# Fitting a minibinder to a DinB-like protein

How does a binder cover nonpolar surface without stranding the polar groups beside it? Our target, a DinB-like domain-containing protein from Actinomycetes, mixes leucines and aromatic rings with histidines, charged residues and glycine-rich loops.

The target: MSRAPPLREGSGELTPRGREGDNSVMAGIGDSLEKAFDFVWGRFIGRLEGLSDDEYFWEPVPDCWSVRQDAGGRWRIDGDGGGATGKPVPEPAPFTTIAWRIGHIGLTFIGFGDRLFADGKITIDDVDFPGSARDASAFLDGAYRDWREGIARIDEQRWWSPIGPAFGPYAKDSTVDLAVHVFDEIVHHGGEVGVLRDLYLRRDVL

The starting 78-residue minibinder: GFRGLFDILLINPNKFSDEELEQIAERFAQEELDSALKQIDSDSSLSEEEKEAKRAAARASRAETAEAALEWLLARKK

This is the structural model for those sequences.
Amino acid sequence: MSRAPPLREGSGELTPRGREGDNSVMAGIGDSLEKAFDFVWGRFIGRLEGLSDDEYFWEPVPDCWSVRQDAGGRWRIDGDGGGATGKPVPEPAPFTTIAWRIGHIGLTFIGFGDRLFADGKITIDDVDFPGSARDASAFLDGAYRDWREGIARIDEQRWWSPIGPAFGPYAKDSTVDLAVHVFDEIVHHGGEVGVLRDLYLRRDVL
Amino acid sequence: GFRGLFDILLINPNKFSDEELEQIAERFAQEELDSALKQIDSDSSLSEEEKEAKRAAARASRAETAEAALEWLLARKK
């Protein structure tokens, strides 16, 4: 397995603040965000080692949201992954399988990444979800790689600039604000997956 | 916040009538307002006077949020 480290493209410009007598390039917000993402991502992926299909689809209570194959053989996500469907939100909100949480984490990278780095045209209907724990690993690796490569290309000025019209009502929020939200989604939902794994280990005494 | 944006981010607008998209945009704006009010209420760094000013501002912007969301959804229809 080969991976080039992320590198900042040489711009030849000084940092915005400039440092008296210091020739080193100060780390920008992008460097800190890249490190933070790699740390929490590595932790999350580590928590998925040994994941089986039985665990991936485990429903600890009835009527969980999960990932399911439709009549045409496509793997779909229940509740459109938590997005608006035009229907009332169930009450109480459904519990979920690990499959659903992984799909939701992947959708976060895919949806926000498409708006930030591409043409913003991906919808829930364009995404196929992983039908196995093995396919989930590939799904997550691809989604994170695309996100990670994208943020590595953002320069300091763009980090502090508005994210733009592709984000509709949030067009005026900063790129940093968006990245912090995506970071929060990984940590938040990755923690939920970890708890589900701990519960699965103890399923016979639940 | 951006959690609310996830709700509309991946909608396929071609699956909905304009009236349904209007309802989705109104629900989005109401949920954004409710979330903002909850954050304001729980922010211990704000005085009650500051909280009331922020609540009034949040309520005043609800219609603009709904209009922006609807325009964004409609622009993505074919």
């Amino acid at each position: 397995m080969s991976r080039a480290p992320p590198l900042r493209e040489g711009s030849g410009e000084l940092t915005p603040r400039g440092r008296e007598g210091d020739n080193s390039v100060m780390a920008g917000i992008g460097d800190s965000l890249e490190k933070a993402f790699d740390f929490v991502w590595g932790r999350f992926i580590g928590r998925l080692e040994g994941l089986s299909d039985d665990e991936y689809f485990w429903e600890p209570v009835p009527d969980c949201w999960s990932v399911r194959q439709d009549a045409g053989g496509r793997w779909r996500i229940d509740g459109d992954g938590g997005g608006a469907t035009g229907k009332p939100v169930p009450e109480p909100a459904p519990f979920t399988t690990i499959a659903w949480r992984i799909g939701h984490i992947g959708l976060t990278f895919i949806g926000f990444g498409d708006r930030l780095f591409a043409d913003g045209k991906i919808t829930i209907d364009d995404v196929d979800f992983p039908g196995s724990a093995r396919d989930a690993s590939a799904f997550l690796d691809g989604a994170y790689r695309d996100w990670r490569e994208g943020i590595a290309r953002i320069d300091e000025q763009r980090w502090w600039s508005p994210i733009g019209p592709a984000f509709g009502p949030y067009a005026k929020d900063s790129t940093v604000d968006l990245a912090v939200h995506v970071f929060d989604e990984i940590v938040h939902h990755g923690g939920e997956v970890g708890v589900l794994r701990d519960l699965y280990l103890r399923r016979d005494v639940l | 916040g951006f959690r609310g944006l996830f709700d509309i981010l991946l909608i396929n607008p071609n699956k909905f009538s304009d009236e349904e998209l209007e309802q989705i945009a109104e629900r989005f704006a109401q949920e954004e307002l409710d979330s903002a009010l909850k954050q304001i209420d729980s922010d211990s760094s704000l005085s009650e006077e500051e909280k009331e000013a922020k609540r009034a501002a949040a309520r005043a912007s609800r219609a603009e949020t709904a209009e922006a969301a609807l325009e964004w959804l409609l622009a993505r229809k074919k």

All structures and binding effects here come from computation rather than experiment. Each mutant is built from, and compared with, the working design, the best so far. Substitutions and numbered positions always belong to the binder.

## 1. Positions 10 and 16

Might L to M at position 10, with F to I at 16, weaken binding? No; it should be similar. Methionine keeps most of leucine's contacts, including the backbone hydrogen bond to target I124, but loses L107. Isoleucine leaves target T85. Neither substitution is kept.

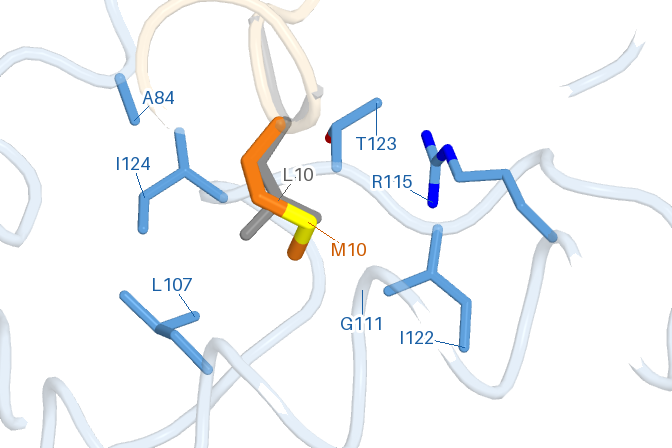
L to M at position 10 near target L107 and I124, with the old side chain gray, the new orange and target residues blue. Each close-up shows one of several predicted models, with close polar atoms joined by dashes; the text counts only contacts that most of the models share.

## 2. Positions 2, 6, 16 and 32

Is F to M at positions 2 and 6, with F to E at 16 and E to Q at 32, a gain, a loss or neutral? A predicted loss. Position 2 loses target I163 and Y170, while position 6 trades G82 and H104 for T108 and F112. A new salt bridge from position 16 to target K87 apparently cannot compensate.

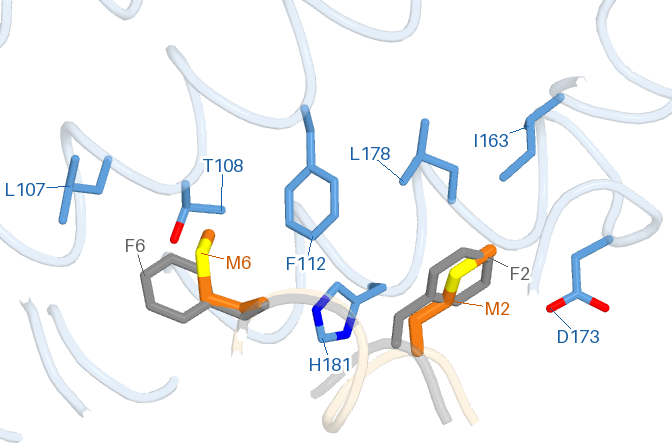
F to M at positions 2 and 6, with target F112, I163 and H181.

## 3. Positions 6 and 11

True or false: F to Q at position 6, with I to L at 11, strengthens binding? True; predicted binding improves, and both carry forward. Phenylalanine lay against target G82, H104 and L107, whereas glutamine hydrogen-bonds to T108, H181 and E185. Position 11 still touches target A84. Satisfying those polar groups plausibly helps, though neither substitution is tested alone.

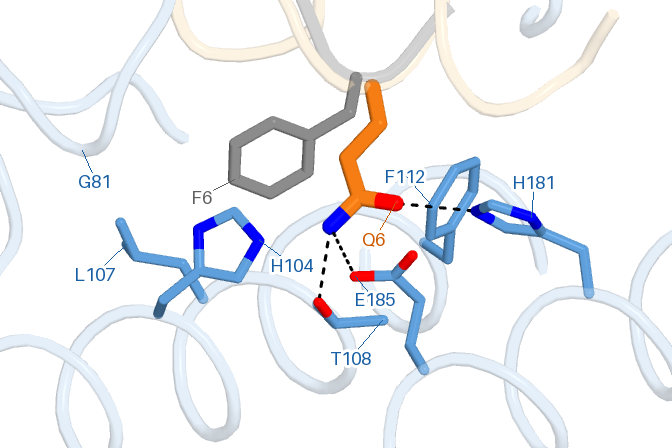
F to Q at position 6, with target T108, H181 and E185.

## 4. Positions 10, 16, 27 and 28

Might L to G at position 10, F to L at 16, R to Y at 27 and F to V at 28 weaken binding? Yes, far poorer binding is expected. Glycine gives up leucine's hold on target L107, G111 and I122 through I124. Positions 16 and 27 release the target loop around G86, position 28 loses Y170, and the binder shifts.

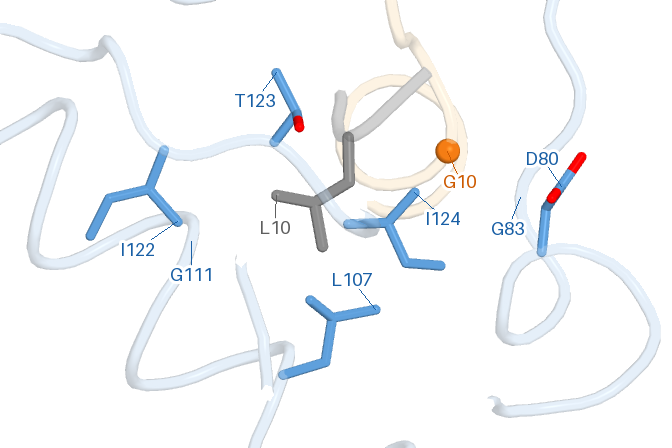
L to G at position 10, with target L107, G111 and I124.

## 5. Positions 6, 8, 9 and 15

Gain, loss or neutral: Q to N at position 6, I to V at 8, L to F at 9 and K to E at 15? A large predicted loss. The shorter asparagine loses glutamine's hydrogen bonds, and glutamate replaces the salt bridge to target D125 with likely repulsion. The binder also moves, which makes blame hard to assign.

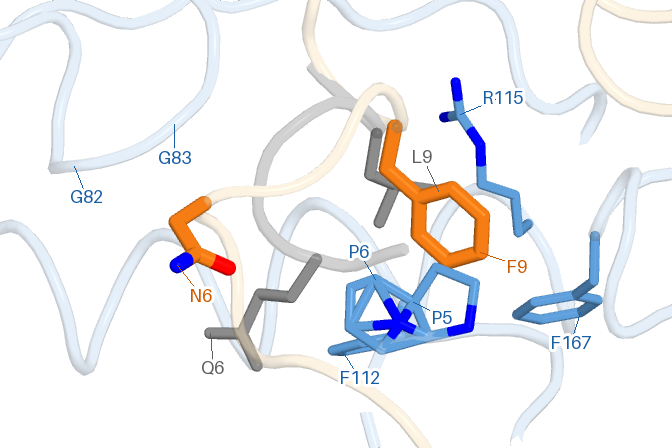
L to F at position 9 and Q to N at 6, with target F112, R115 and F167.

## 6. Positions 3, 11, 27 and 28

True or false: R to M at position 3, L to G at 11, R to Y at 27 and F to I at 28 strengthen binding? False; predicted binding is far weaker. The old residues touched target A84, G86 and Y170, among others. This mutant cannot be placed reliably, so no new contacts can explain the result.

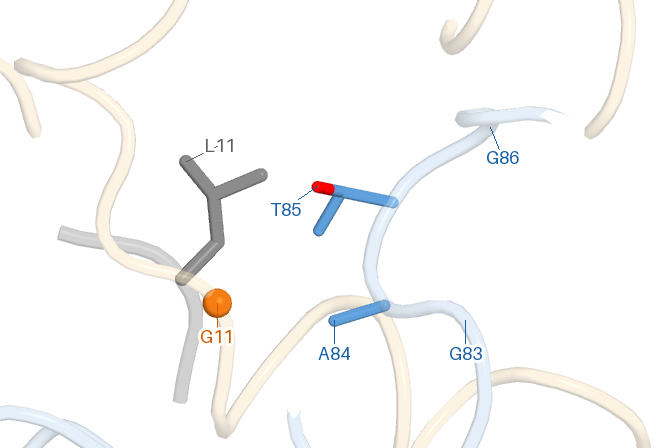
L to G at position 11, with target G83 through G86.

## 7. Positions 3, 10, 15 and 16

Should R to S at position 3, L to F at 10, K to L at 15 and F to N at 16 weaken binding? Yes, poorer binding is expected. The new ring reaches target F112 and R115, but position 15 loses its salt bridge to D125 and position 16 only grazes T85. These losses could mask any benefit from the ring.

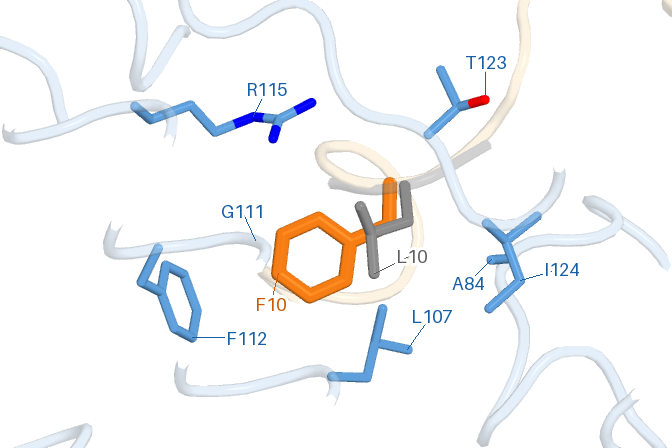
L to F at position 10, with target L107, F112 and R115.

## 8. Positions 3 and 9

Would you call R to K at position 3, with L to W at 9, a gain, a loss or neutral? A predicted loss. Position 3 remains marginal. Tryptophan trades target G111 for F167, and binder Q6 loses its hydrogen bonds to target H181 and E185. Perhaps the bulky ring nudges the helix away from them.

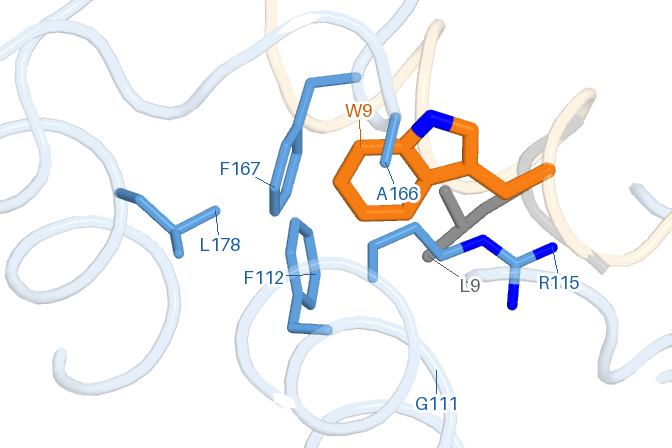
L to W at position 9, with target G111, R115 and F167.

## 9. Positions 2 and 10

True or false: F to M at position 2, with L to M at 10, strengthens binding? False; predicted binding is essentially unchanged, and the working design stays. The methionines lose target I163, Y170 and L107 but preserve the remaining packing. This suggests that mutant 2 suffers mainly from substitutions outside position 2.

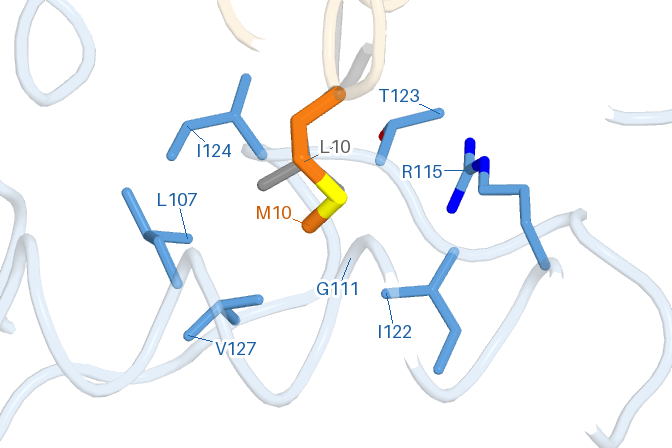
L to M at position 10, with target L107, I122 and I124.

## 10. Positions 5, 7, 68 and 72

Might L to M at position 5, D to Q at 7, A to I at 68 and W to Y at 72 weaken binding? No; this mutant should bind better, and it becomes the working design. As the binder shifts, methionine adds target F112 and L178, isoleucine reaches P169, and tyrosine hydrogen-bonds to R115. Position 7 exchanges a backbone bond to target A84 for contact with D80. Fuller nonpolar packing may contribute, but credit belongs to the set.

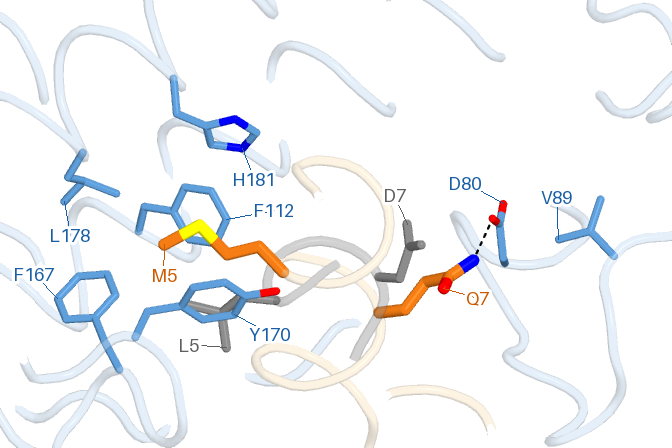
L to M at position 5 and D to Q at 7, with target D80, F112 and L178.

## 11. Positions 4, 8, 10 and 28

Gain, loss or neutral: G to Y at position 4, I to L at 8, L to F at 10 and F to H at 28? A predicted gain, and all four carry forward. Phenylalanine keeps target L107 and G111 and adds F112 and R115, both natural partners for a ring. Histidine adds a hydrogen bond to target Y170, while positions 4 and 8 keep their contacts. Unlike mutant 7, this one retains binder K15 and F16, which may explain the difference.

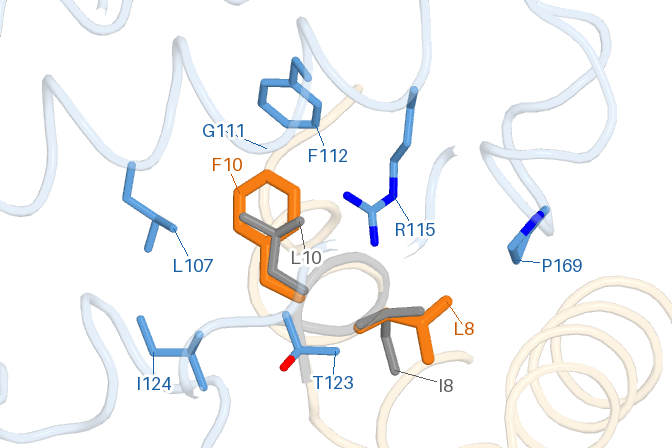
L to F at position 10 and I to L at 8, with target F112, R115 and P169.

## 12. Positions 7 and 10

True or false: Q to E at position 7, with F to M at 10, strengthens binding? False; little change is predicted, and neither is kept. Glutamate brings like charge near target D80, while methionine trades F112 and R115 for I122 through I124. A new hydrogen bond from binder Q6 to target H104 may offset some cost.

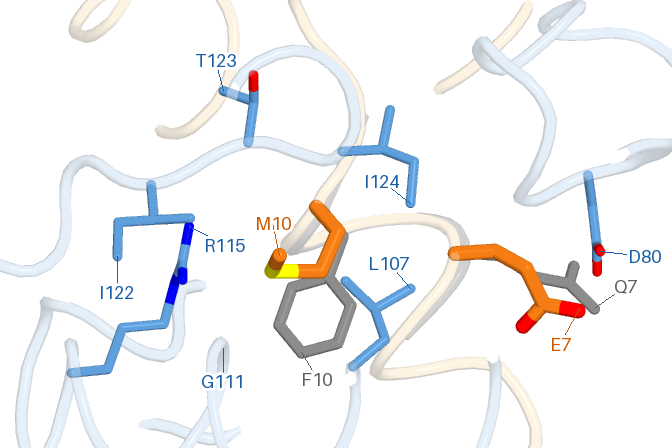
F to M at position 10 and Q to E at 7, with target D80, L107 and I124.

## 13. Positions 5 and 9

Might M to F at position 5, with L to V at 9, weaken binding? Yes, poorer binding is expected. Position 5 gains target F167 as position 9 loses it, so the contacts offer no clear explanation. Valine's poorer fit in helices is one possibility.

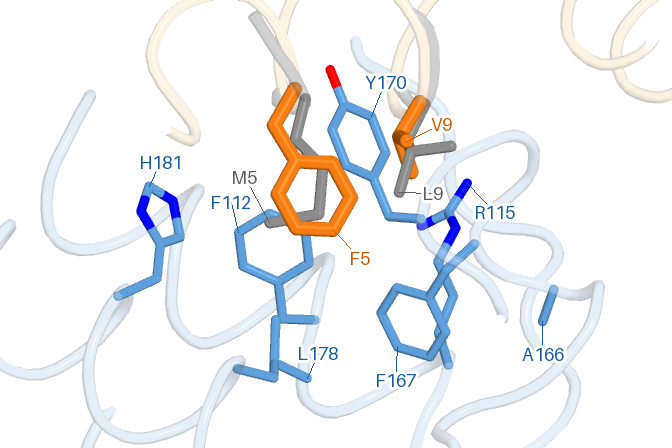
M to F at position 5 and L to V at 9, with target R115, F167 and Y170.

## 14. Positions 2, 7, 10 and 15

Is F to M at position 2, with Q to H at 7, F to E at 10 and K to R at 15, a gain, a loss or neutral? A large predicted loss. Arginine preserves the bridge to target D125, and position 7 stays peripheral. Glutamate loses target G111, F112 and R115, and its charge against nonpolar L107 is the likeliest cost.

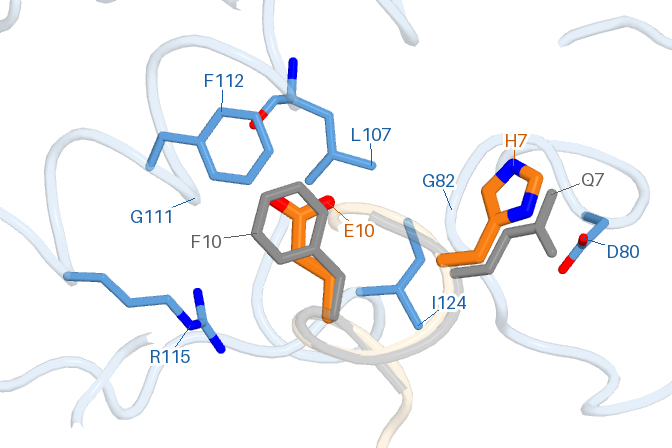
F to E at position 10 and Q to H at 7, with target D80, L107 and F112.

## 15. Positions 2, 10, 11 and 24

True or false: F to L at position 2, F to K at 10, L to I at 11 and I to L at 24 strengthen binding? False; predicted binding weakens. Lysine bridges to target D80 but abandons the patch around L107. Position 2 retains only target H181, and position 11 loses A84. The lost packing seems to outweigh the new charge pair.

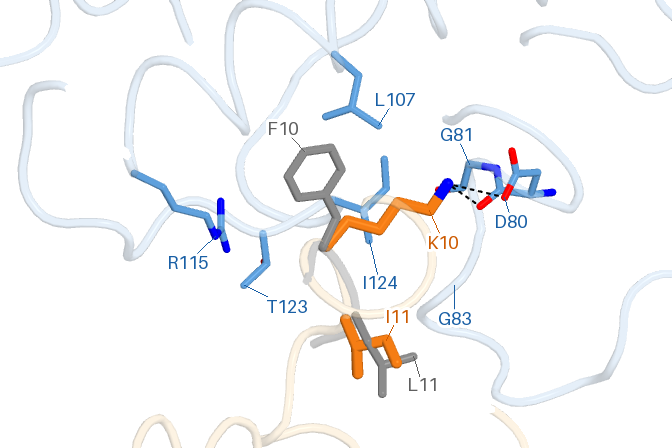
F to K at position 10 and L to I at 11, with target D80, L107 and I124.

## 16. Positions 2, 3, 10 and 72

Gain, loss or neutral: F to M at positions 2 and 10, R to S at 3 and Y to L at 72? A predicted loss. Leucine still meets target G168 but cannot replace tyrosine's hydrogen bond to R115. Both methionines appear in neutral mutants, so that bond is a reasonable, unproven suspect.

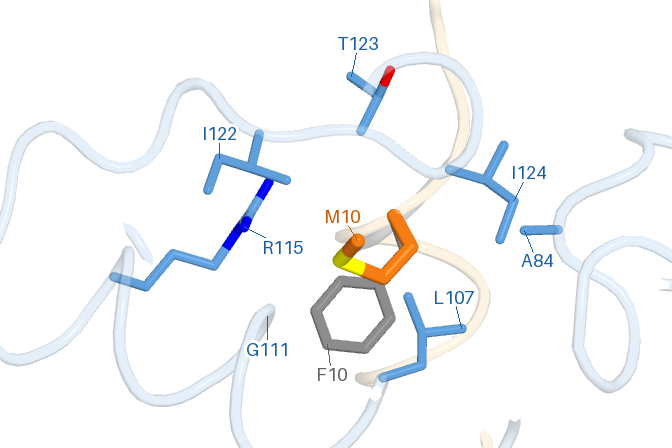
F to M at position 10, with target L107, I122 and T123.

## What this target wants

Mutant 11, which inherits the substitutions of mutants 3 and 10, is the best overall. It is predicted to bind far better than the start, with a confidently modelled interface.

Its sequence: GFRYMQQLLFLNPNKFSDEELEQIAERHAQEELDSALKQIDSDSSLSEEEKEAKRAAARASRAETAEIALEYLLARKK

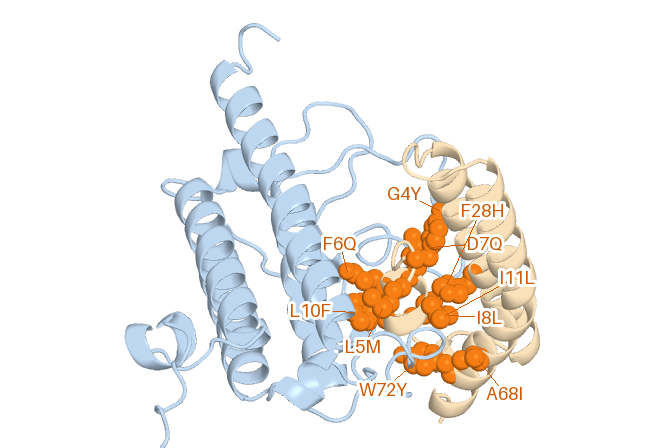
The final complex, with the target pale blue, the binder pale orange and substituted side chains as orange spheres.

The predictions favor a nonpolar face in and beside the binder's first helix. Phenylalanine suits position 2, against target H181, and position 10, against L107 and G111; methionine can be tolerated at both. Methionine at 5 covers target F112 and L178, and leucine at 9 meets R115 and F167. Within this face, they favor polar glutamine at 6, hydrogen-bonded to target T108.

Around it, favored designs pair a positive position 15 with target D125 and hold the target's G86 loop with binder F16 and R27. They place isoleucine at 68 against target P169, and offer hydrogen bonds from positions 28 and 32 to target Y170 and from 72 to R115.

The predictions disfavor mutants with glycine or a charge at 10, a shorter amide at 6, an aromatic ring or valine at 9, or an acid at 15. Because every mutant combines substitutions, each of these preferences remains an inference.